# Editing a nanobody against a DUF4180 protein

The starting design is a 126-residue nanobody whose three binding loops, CDR1, CDR2 and CDR3, sit against a mostly helical face of its target, a DUF4180 domain-containing protein from an uncultured Porphyromonas species.

Starting design: QVQLVESGGGLVQAGGSLRLSCAASGNISGIAVMGWYRQTPGSQRELVATIRGFLLGRAGNTNYVDSVKGRFTISGDNAKNTVYLQMSSLKPEDTAVYYCNLQGLPFPKGEEYDYWGQGTQVTVSS

Target: MKVQTHQVGGRLLAEILSDQVILGTVEDALDLIGNMSYQGFDGVMVYEHNVPPEFFVLRNRLAGEILQKFAQYALSLTLIGDFGPYASPSLRDFIRESNARGQIRFVSTLEEALR

All structures here are computed, and outcomes reflect predicted interface scores, not measured affinities. Numbering is sequential along each chain, with no antibody scheme, and residues are the binder's unless assigned to the target.

In CDR1, Ile31 and Val33 rest against target Ser37 and Tyr73, respectively. CDR2 supplies hydrogen bonds through Arg52 and Arg58. In CDR3, Leu105 and Phe107 lie against the helical surface, while Gln103 and Glu112 make polar contacts.

## Arginine in place of Glu112

What happens when this CDR3 charge is reversed?

The variant ranks lower than the starting design. Glu112 forms a salt bridge with target Lys69, hydrogen-bonds to target Tyr73 and leans against target Leu30. With arginine, the binder cannot be placed reliably, plausibly because two positive charges now face each other.

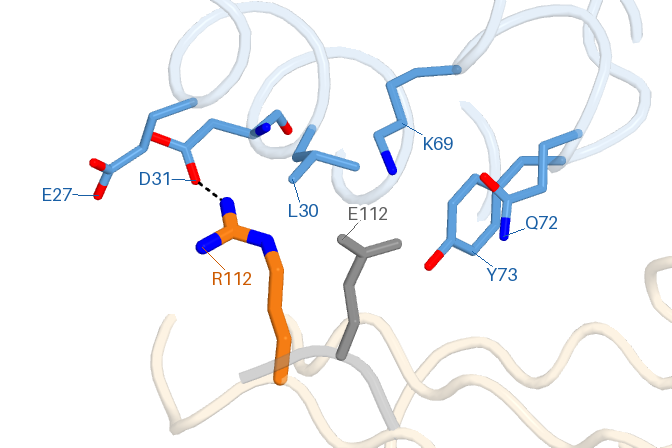
Arginine in place of Glu112 near target Lys69 and Tyr73, with the old side chain gray, the new one orange and target residues blue. Throughout, dashed lines are the polar contacts of just the one model drawn; some don't hold up in repeat predictions, and the text doesn't count them.

## Leucine in place of Arg58

How does a nonpolar side chain fare at this CDR2 position?

It is inferior by the score. Arg58 hydrogen-bonds to the backbone of target Ser37 and Tyr38, which a leucine side chain cannot do. The variant's pose is uncertain, but a greasy group may be a poor neighbour for that polar backbone.

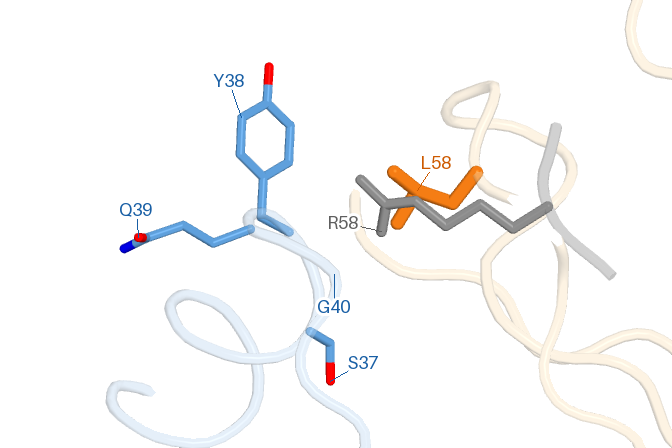
Leucine in place of Arg58, beside target Ser37 through Gly40.

## Glycine in place of Phe107

What follows from removing this CDR3 ring?

The modelled interface deteriorates. Phe107 covers target Gly34, Asn35 and Tyr38, and without it no dependable pose emerges. A glycine in a helix leaves room for a flat ring to lie close, so the edit probably removes useful packing and may also loosen the loop.

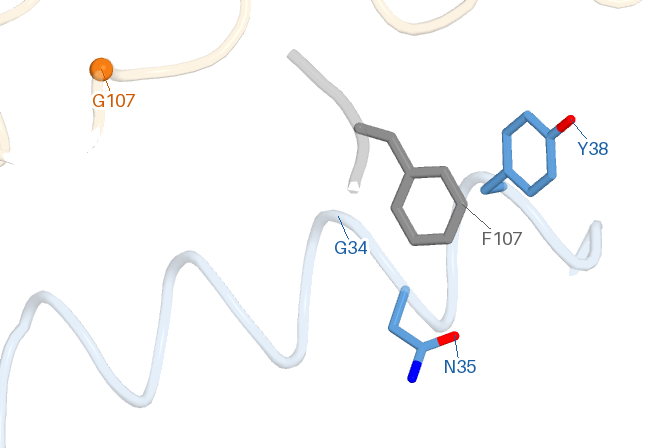
Glycine in place of Phe107, overlaid on the earlier pose, with target Gly34, Asn35 and Tyr38.

## Threonine in place of Ile31

Does a smaller, more polar residue in CDR1 make a difference?

The ranking is essentially unchanged, so the starting design stays. Threonine, branched like isoleucine, keeps the contact with target Ser37, which may be enough here. Elsewhere, Arg58 gains contact with target Gly40 and Phe107 loses it with target Gly34.

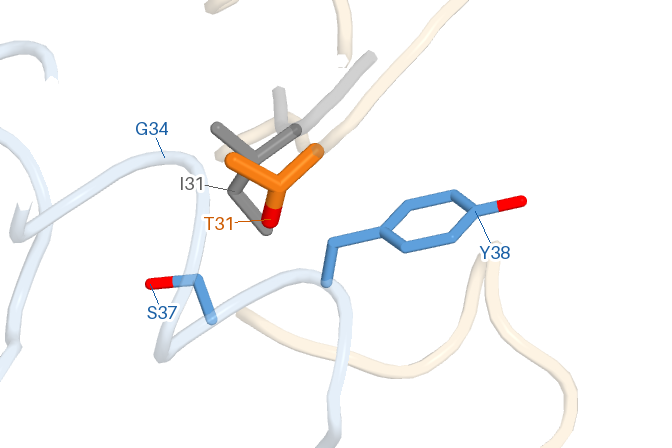
Threonine in place of Ile31, with target Gly34, Ser37 and Tyr38.

## Proline in place of Arg52, isoleucine in place of Leu56, tryptophan in place of Arg58

What if CDR2 trades both arginines for uncharged residues and reshapes a leucine?

This step scores below the starting design. Arg52 hydrogen-bonds to target Ser37 and the backbone of target Tyr73 and Ala74, Arg58 adds its own backbone bonds, and Leu56 only grazes target Ser37. The new pose is unresolved. Losing the arginines' donor groups is a likely cause, though no single edit can be blamed.

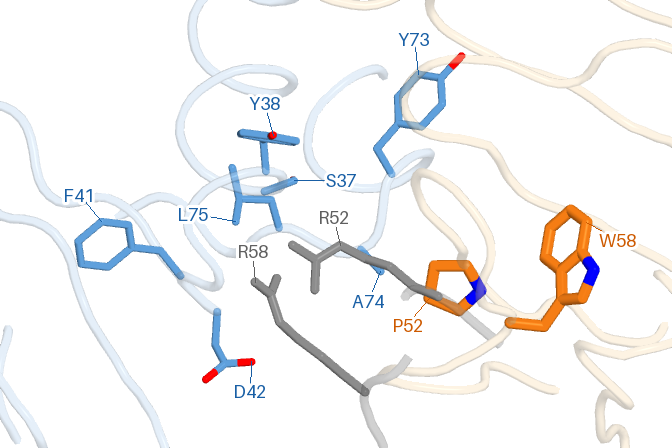
Proline in place of Arg52 and tryptophan in place of Arg58, with target Ser37, Tyr38, Tyr73 and Ala74.

## Leucine in place of Gly104

What does adding a side chain here in CDR3 do?

The edit is expected to hurt. Gly104 just brushes target Tyr73, and the leucine variant has no trustworthy placement. The loop may prefer glycine's small size or flexibility, but the contacts do not settle this.

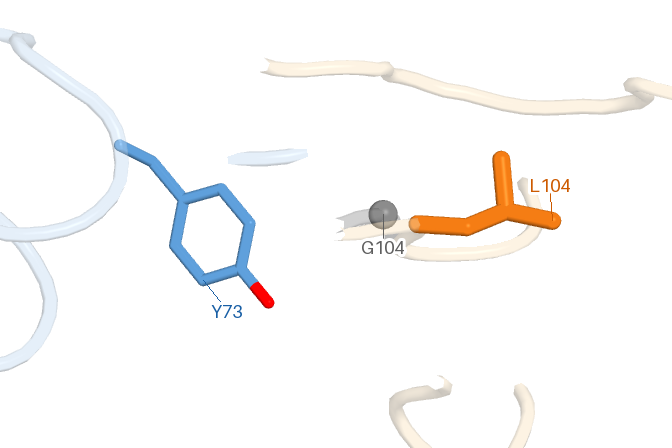
Leucine in place of Gly104, beside target Tyr73.

## Histidine in place of Arg58, asparagine in place of Gly104, valine in place of Phe107

How do these different side chains fare at previously edited positions?

Together they rank lower than the starting design, and the pose is uncertain. Histidine has less reach toward the backbone of target Ser37 and Tyr38, asparagine adds bulk near target Tyr73, and valine offers less surface than the ring it replaces. Any of these could contribute.

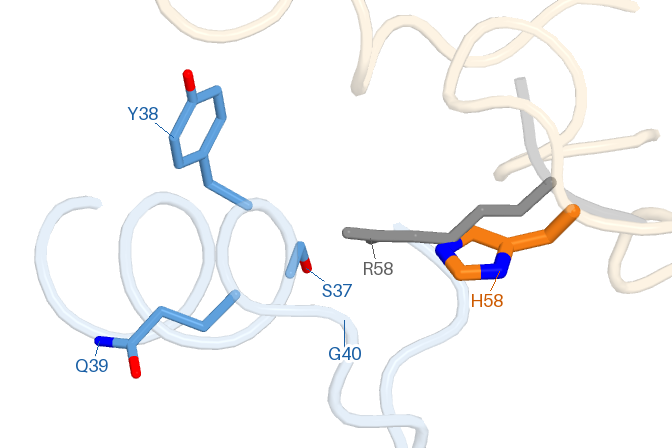
Histidine in place of Arg58, overlaid on the earlier pose, with target Ser37 through Gly40.

## Lysine in place of Arg52, serine in place of Pro106, leucine in place of Gly110

What comes of keeping the CDR2 charge while editing the middle of CDR3?

The modelled interface improves greatly, making this the best design so far. Lys52 keeps arginine's hydrogen-bond partners and also rests against target Tyr73. Leu110 reaches target Asp31, where glycine had no lasting contact, while position 106 has none before or after.

Elsewhere, Ile31 meets target Tyr38 and the Gly104 backbone hydrogen-bonds to target Tyr73, while Leu105 loses target Ile33 and Phe107 loses target Asn35. The added surface at 110 may help, but this step cannot divide the credit.

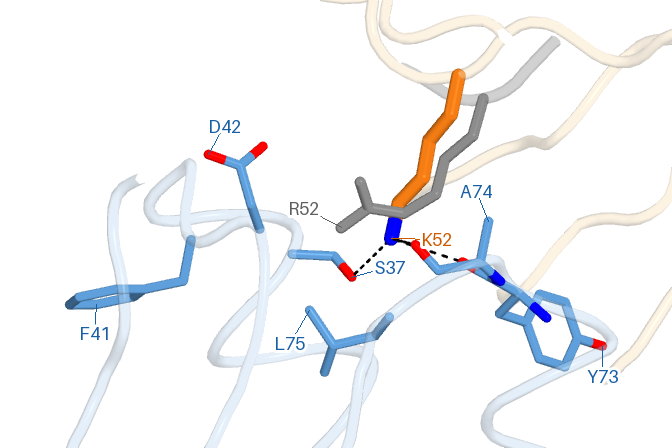
Lysine in place of Arg52, with target Ser37, Asp42, Tyr73 and Ala74.

## Phenylalanine in place of Gly30, arginine in place of Lys52, asparagine in place of Arg58

How does that new design respond to a ring in CDR1 and a reworked CDR2?

The result is superior by the score, and all three edits are carried forward. Position 30 makes no stable target contact with either residue. Arg52 keeps the same hydrogen bonds, while Asn58 gives up those of Arg58 and merely skims target Gly40.

Ile31 gains target Gly34, Leu105 regains target Ile33 and Phe107 regains target Asn35. The edited residues' own contacts do not explain the gain, which may be indirect. The Arg58 bonds appear dispensable in this setting.

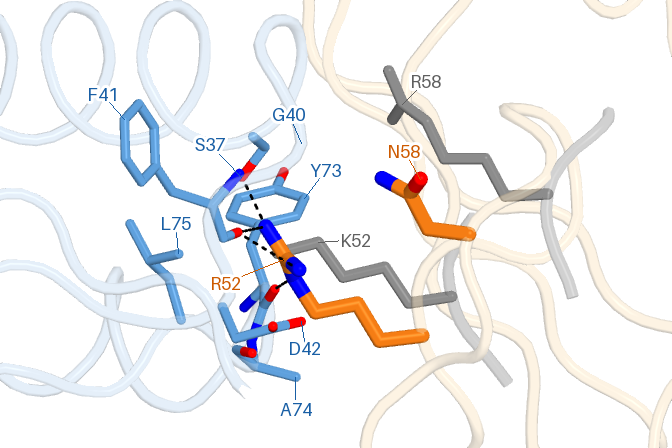
Arginine in place of Lys52 and asparagine in place of Arg58, with target Ser37, Gly40, Tyr73 and Ala74.

## Valine in place of Leu110

Does shortening this CDR3 side chain matter?

It scores about level with the best design so far, and leucine stays. Leu110 now touches target Leu30 and Asp31, whereas valine reaches only the latter. The extra reach seems to add little.

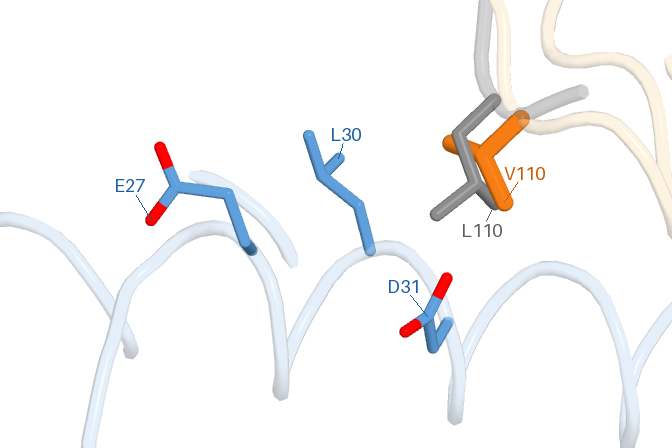
Valine in place of Leu110, with target Glu27, Leu30 and Asp31.

## Valine in place of Ile31, phenylalanine in place of Leu56 and Leu105

What happens when a nonpolar residue in each loop changes size?

The variant ranks far lower, with no reliable pose. Ile31 had spanned target Gly34, Ser37 and Tyr38, Leu56 was peripheral, and Leu105 nestled among target Leu30, Ile33 and Tyr73. A rigid ring may fit that hydrophobic patch less well, but the other edits could share the blame.

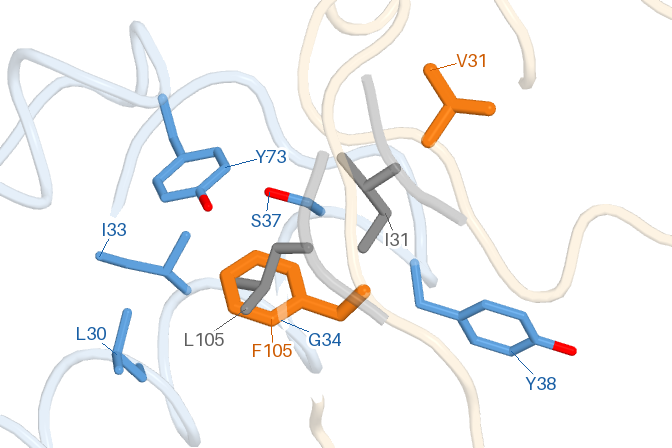
Phenylalanine in place of Leu105 and valine in place of Ile31, with target Leu30, Ile33, Ser37 and Tyr73.

## Arginine in place of Val33, isoleucine in place of Leu105, leucine in place of Glu112

What if CDR1 gains a charge while CDR3 loses one and changes its branching?

The modelled interface deteriorates sharply. All three original residues touch target Tyr73, and the variant cannot be positioned with confidence. Leucine cannot keep the salt bridge to target Lys69, and arginine may crowd the tyrosine, though neither effect is isolated.

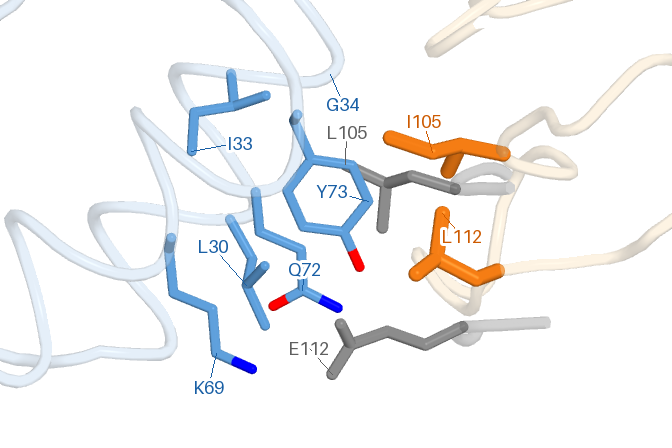
Leucine in place of Glu112 and isoleucine in place of Leu105, with target Leu30, Ile33, Lys69 and Tyr73.

## Tyrosine in place of Arg52, leucine in place of Gly104, asparagine in place of Leu110

How does a ring in CDR2 combine with new bulk and polarity in CDR3?

This step scores far below the best design so far. Tyr52 still hydrogen-bonds to target Ser37, but no longer to the backbone of target Tyr73 and Ala74. Leu104, like glycine, only skims target Tyr73.

Asn110 leaves target Leu30, keeps target Asp31, touches target Gly34 and hydrogen-bonds to target Asn35, while Phe107 loses those last two partners. The new bond may come at the expense of the ring's packing, compounding the losses at 52.

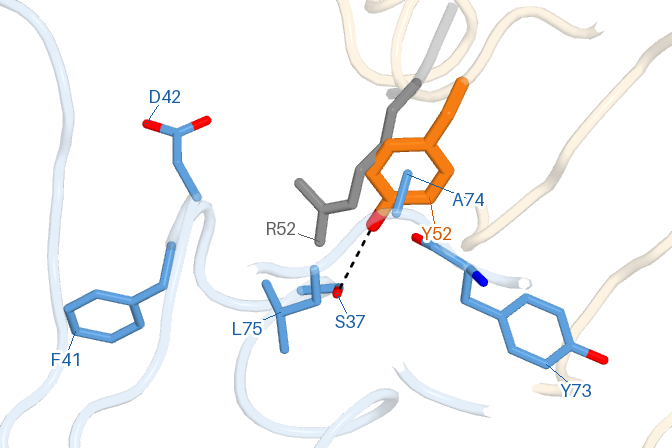
Tyrosine in place of Arg52, with target Ser37, Tyr73 and Ala74.

## Lysine in place of Arg52 and Leu105, tyrosine in place of Leu110

What do two lysines and a tyrosine bring to CDR2 and CDR3?

They are expected to hurt considerably, and the pose is unresolved. Lysine at 52 has already preserved that position's hydrogen bonds, so suspicion falls on CDR3. Burying a charge against target Leu30, Ile33 and Tyr73 would probably be costly, and Tyr110 may contribute too.

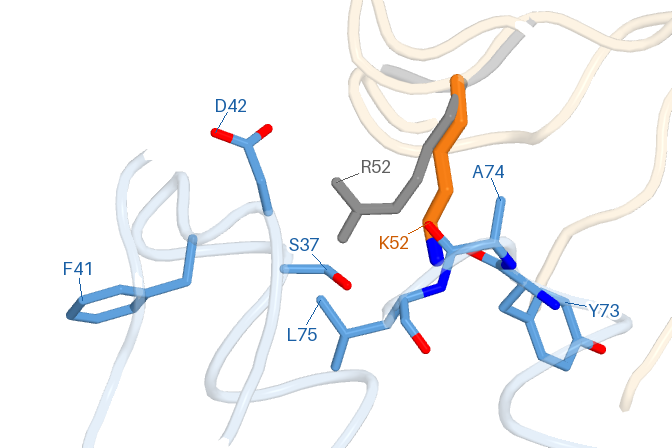
Lysine in place of Arg52, overlaid on the earlier pose, with target Ser37, Tyr73 and Ala74.

## Leucine in place of Asn58, aspartate in place of Gln103, phenylalanine in place of Leu105

What follows from replacing two amides and enlarging a leucine?

The design is far inferior by the score. Asn58 hardly reaches the target, but Gln103 lies against target Gln72 and hydrogen-bonds to it. Aspartate may be too short for that role, and the ring may disturb the patch under Leu105. Without a dependable pose, both ideas remain tentative.

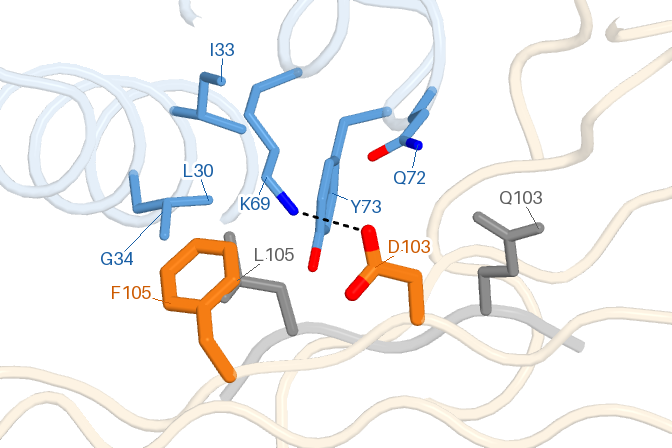
Phenylalanine in place of Leu105 and aspartate in place of Gln103, with target Leu30, Ile33, Gln72 and Tyr73.

## Proline in place of Gln103, phenylalanine in place of Leu105, lysine in place of Leu110

How does CDR3 fare with a stiffer backbone, a ring and a positive charge?

It ranks lower than the best design so far. Lys110 forms salt bridges with target Glu27 and Asp31, Phe105 adds target Gly34 to leucine's partners, and Phe107 gains target Asp31. However, Pro103 loses the hydrogen bond to target Gln72, and Glu112 loses its packing against target Tyr73. Those losses, or strain in the loop, may outweigh the added contacts.

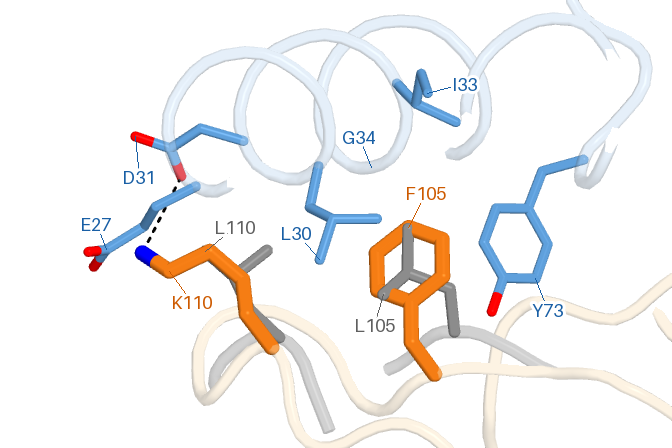
Phenylalanine in place of Leu105 and lysine in place of Leu110, with target Glu27, Leu30, Asp31 and Tyr73.

## Lysine in place of Arg52

What does this CDR2 edit do alone?

It scores above the best design so far and is carried forward. Both residues hydrogen-bond to target Ser37 and the backbone of target Tyr73 and Ala74, and both rest against that alanine. The gain belongs to lysine, although the contacts do not explain it. Its compact tip may fit among these partners more easily.

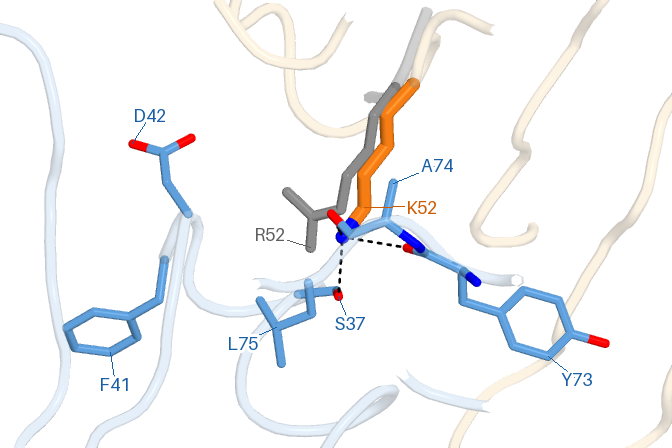
Lysine in place of Arg52, with target Ser37, Asp42, Tyr73 and Ala74.

## Methionine in place of Ile31, lysine in place of Gly104, proline in place of Leu105

What happens with a longer CDR1 side chain and neighbouring edits in CDR3?

The variant ranks far lower and is not kept. Beforehand, Ile31 touches target Gly34 and Ser37, the Gly104 backbone hydrogen-bonds to target Tyr73, and Leu105 fills the hydrophobic patch. No clear pose remains. Lysine followed by proline could reshape the loop, though methionine's share is unknown.

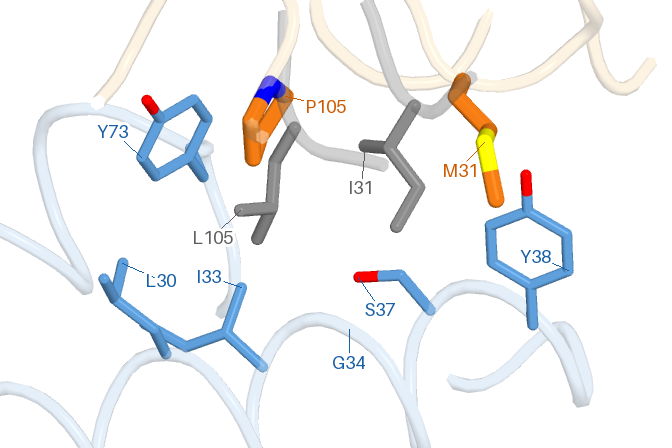
Methionine in place of Ile31 and proline in place of Leu105, overlaid on the earlier pose, with target Leu30, Ile33, Ser37 and Tyr73.

## The resulting design and what the target wants

The overall best comes from the step that introduces lysine in place of Arg52 alone. It ranks far higher than the start and has a confidently predicted interface. It differs from the start by carrying Phe30, Lys52, Asn58, Ser106 and Leu110.

Final design: QVQLVESGGGLVQAGGSLRLSCAASGNISFIAVMGWYRQTPGSQRELVATIKGFLLGNAGNTNYVDSVKGRFTISGDNAKNTVYLQMSSLKPEDTAVYYCNLQGLSFPKLEEYDYWGQGTQVTVSS

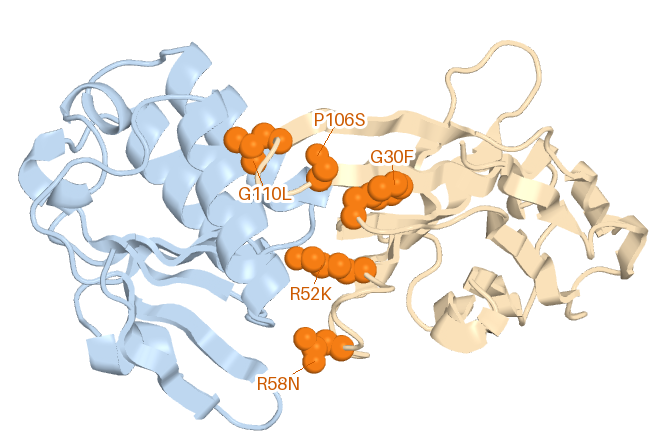
The final complex, with the target pale blue, the binder pale orange and side chains that differ from the start as orange spheres.

The predictions favor a binder that surrounds target Tyr73 and covers the helix from target Leu30 to Tyr38. Leucine at 105 fills the hydrophobic patch, Val33 flanks target Tyr73, and an aromatic ring at 107 lies over target Gly34. Glycine is preferred at 104.

Around this core, they favor lysine at 52 for target Ser37 and the backbone of target Tyr73 and Ala74, glutamine at 103 for target Gln72, and glutamate at 112 for target Lys69. The edges allow some latitude, accepting threonine at 31 and valine at 110.

Single edits argue against a positive charge at 112, removal of the ring at 107, and leucine at 58 or 104. Every replacement of Val33, Gln103 or Leu105 also ranks lower, though always alongside other edits, so those preferences are less certain. Overall, the predictions favor preserving the central contacts over trading them for new polar bonds at the rim.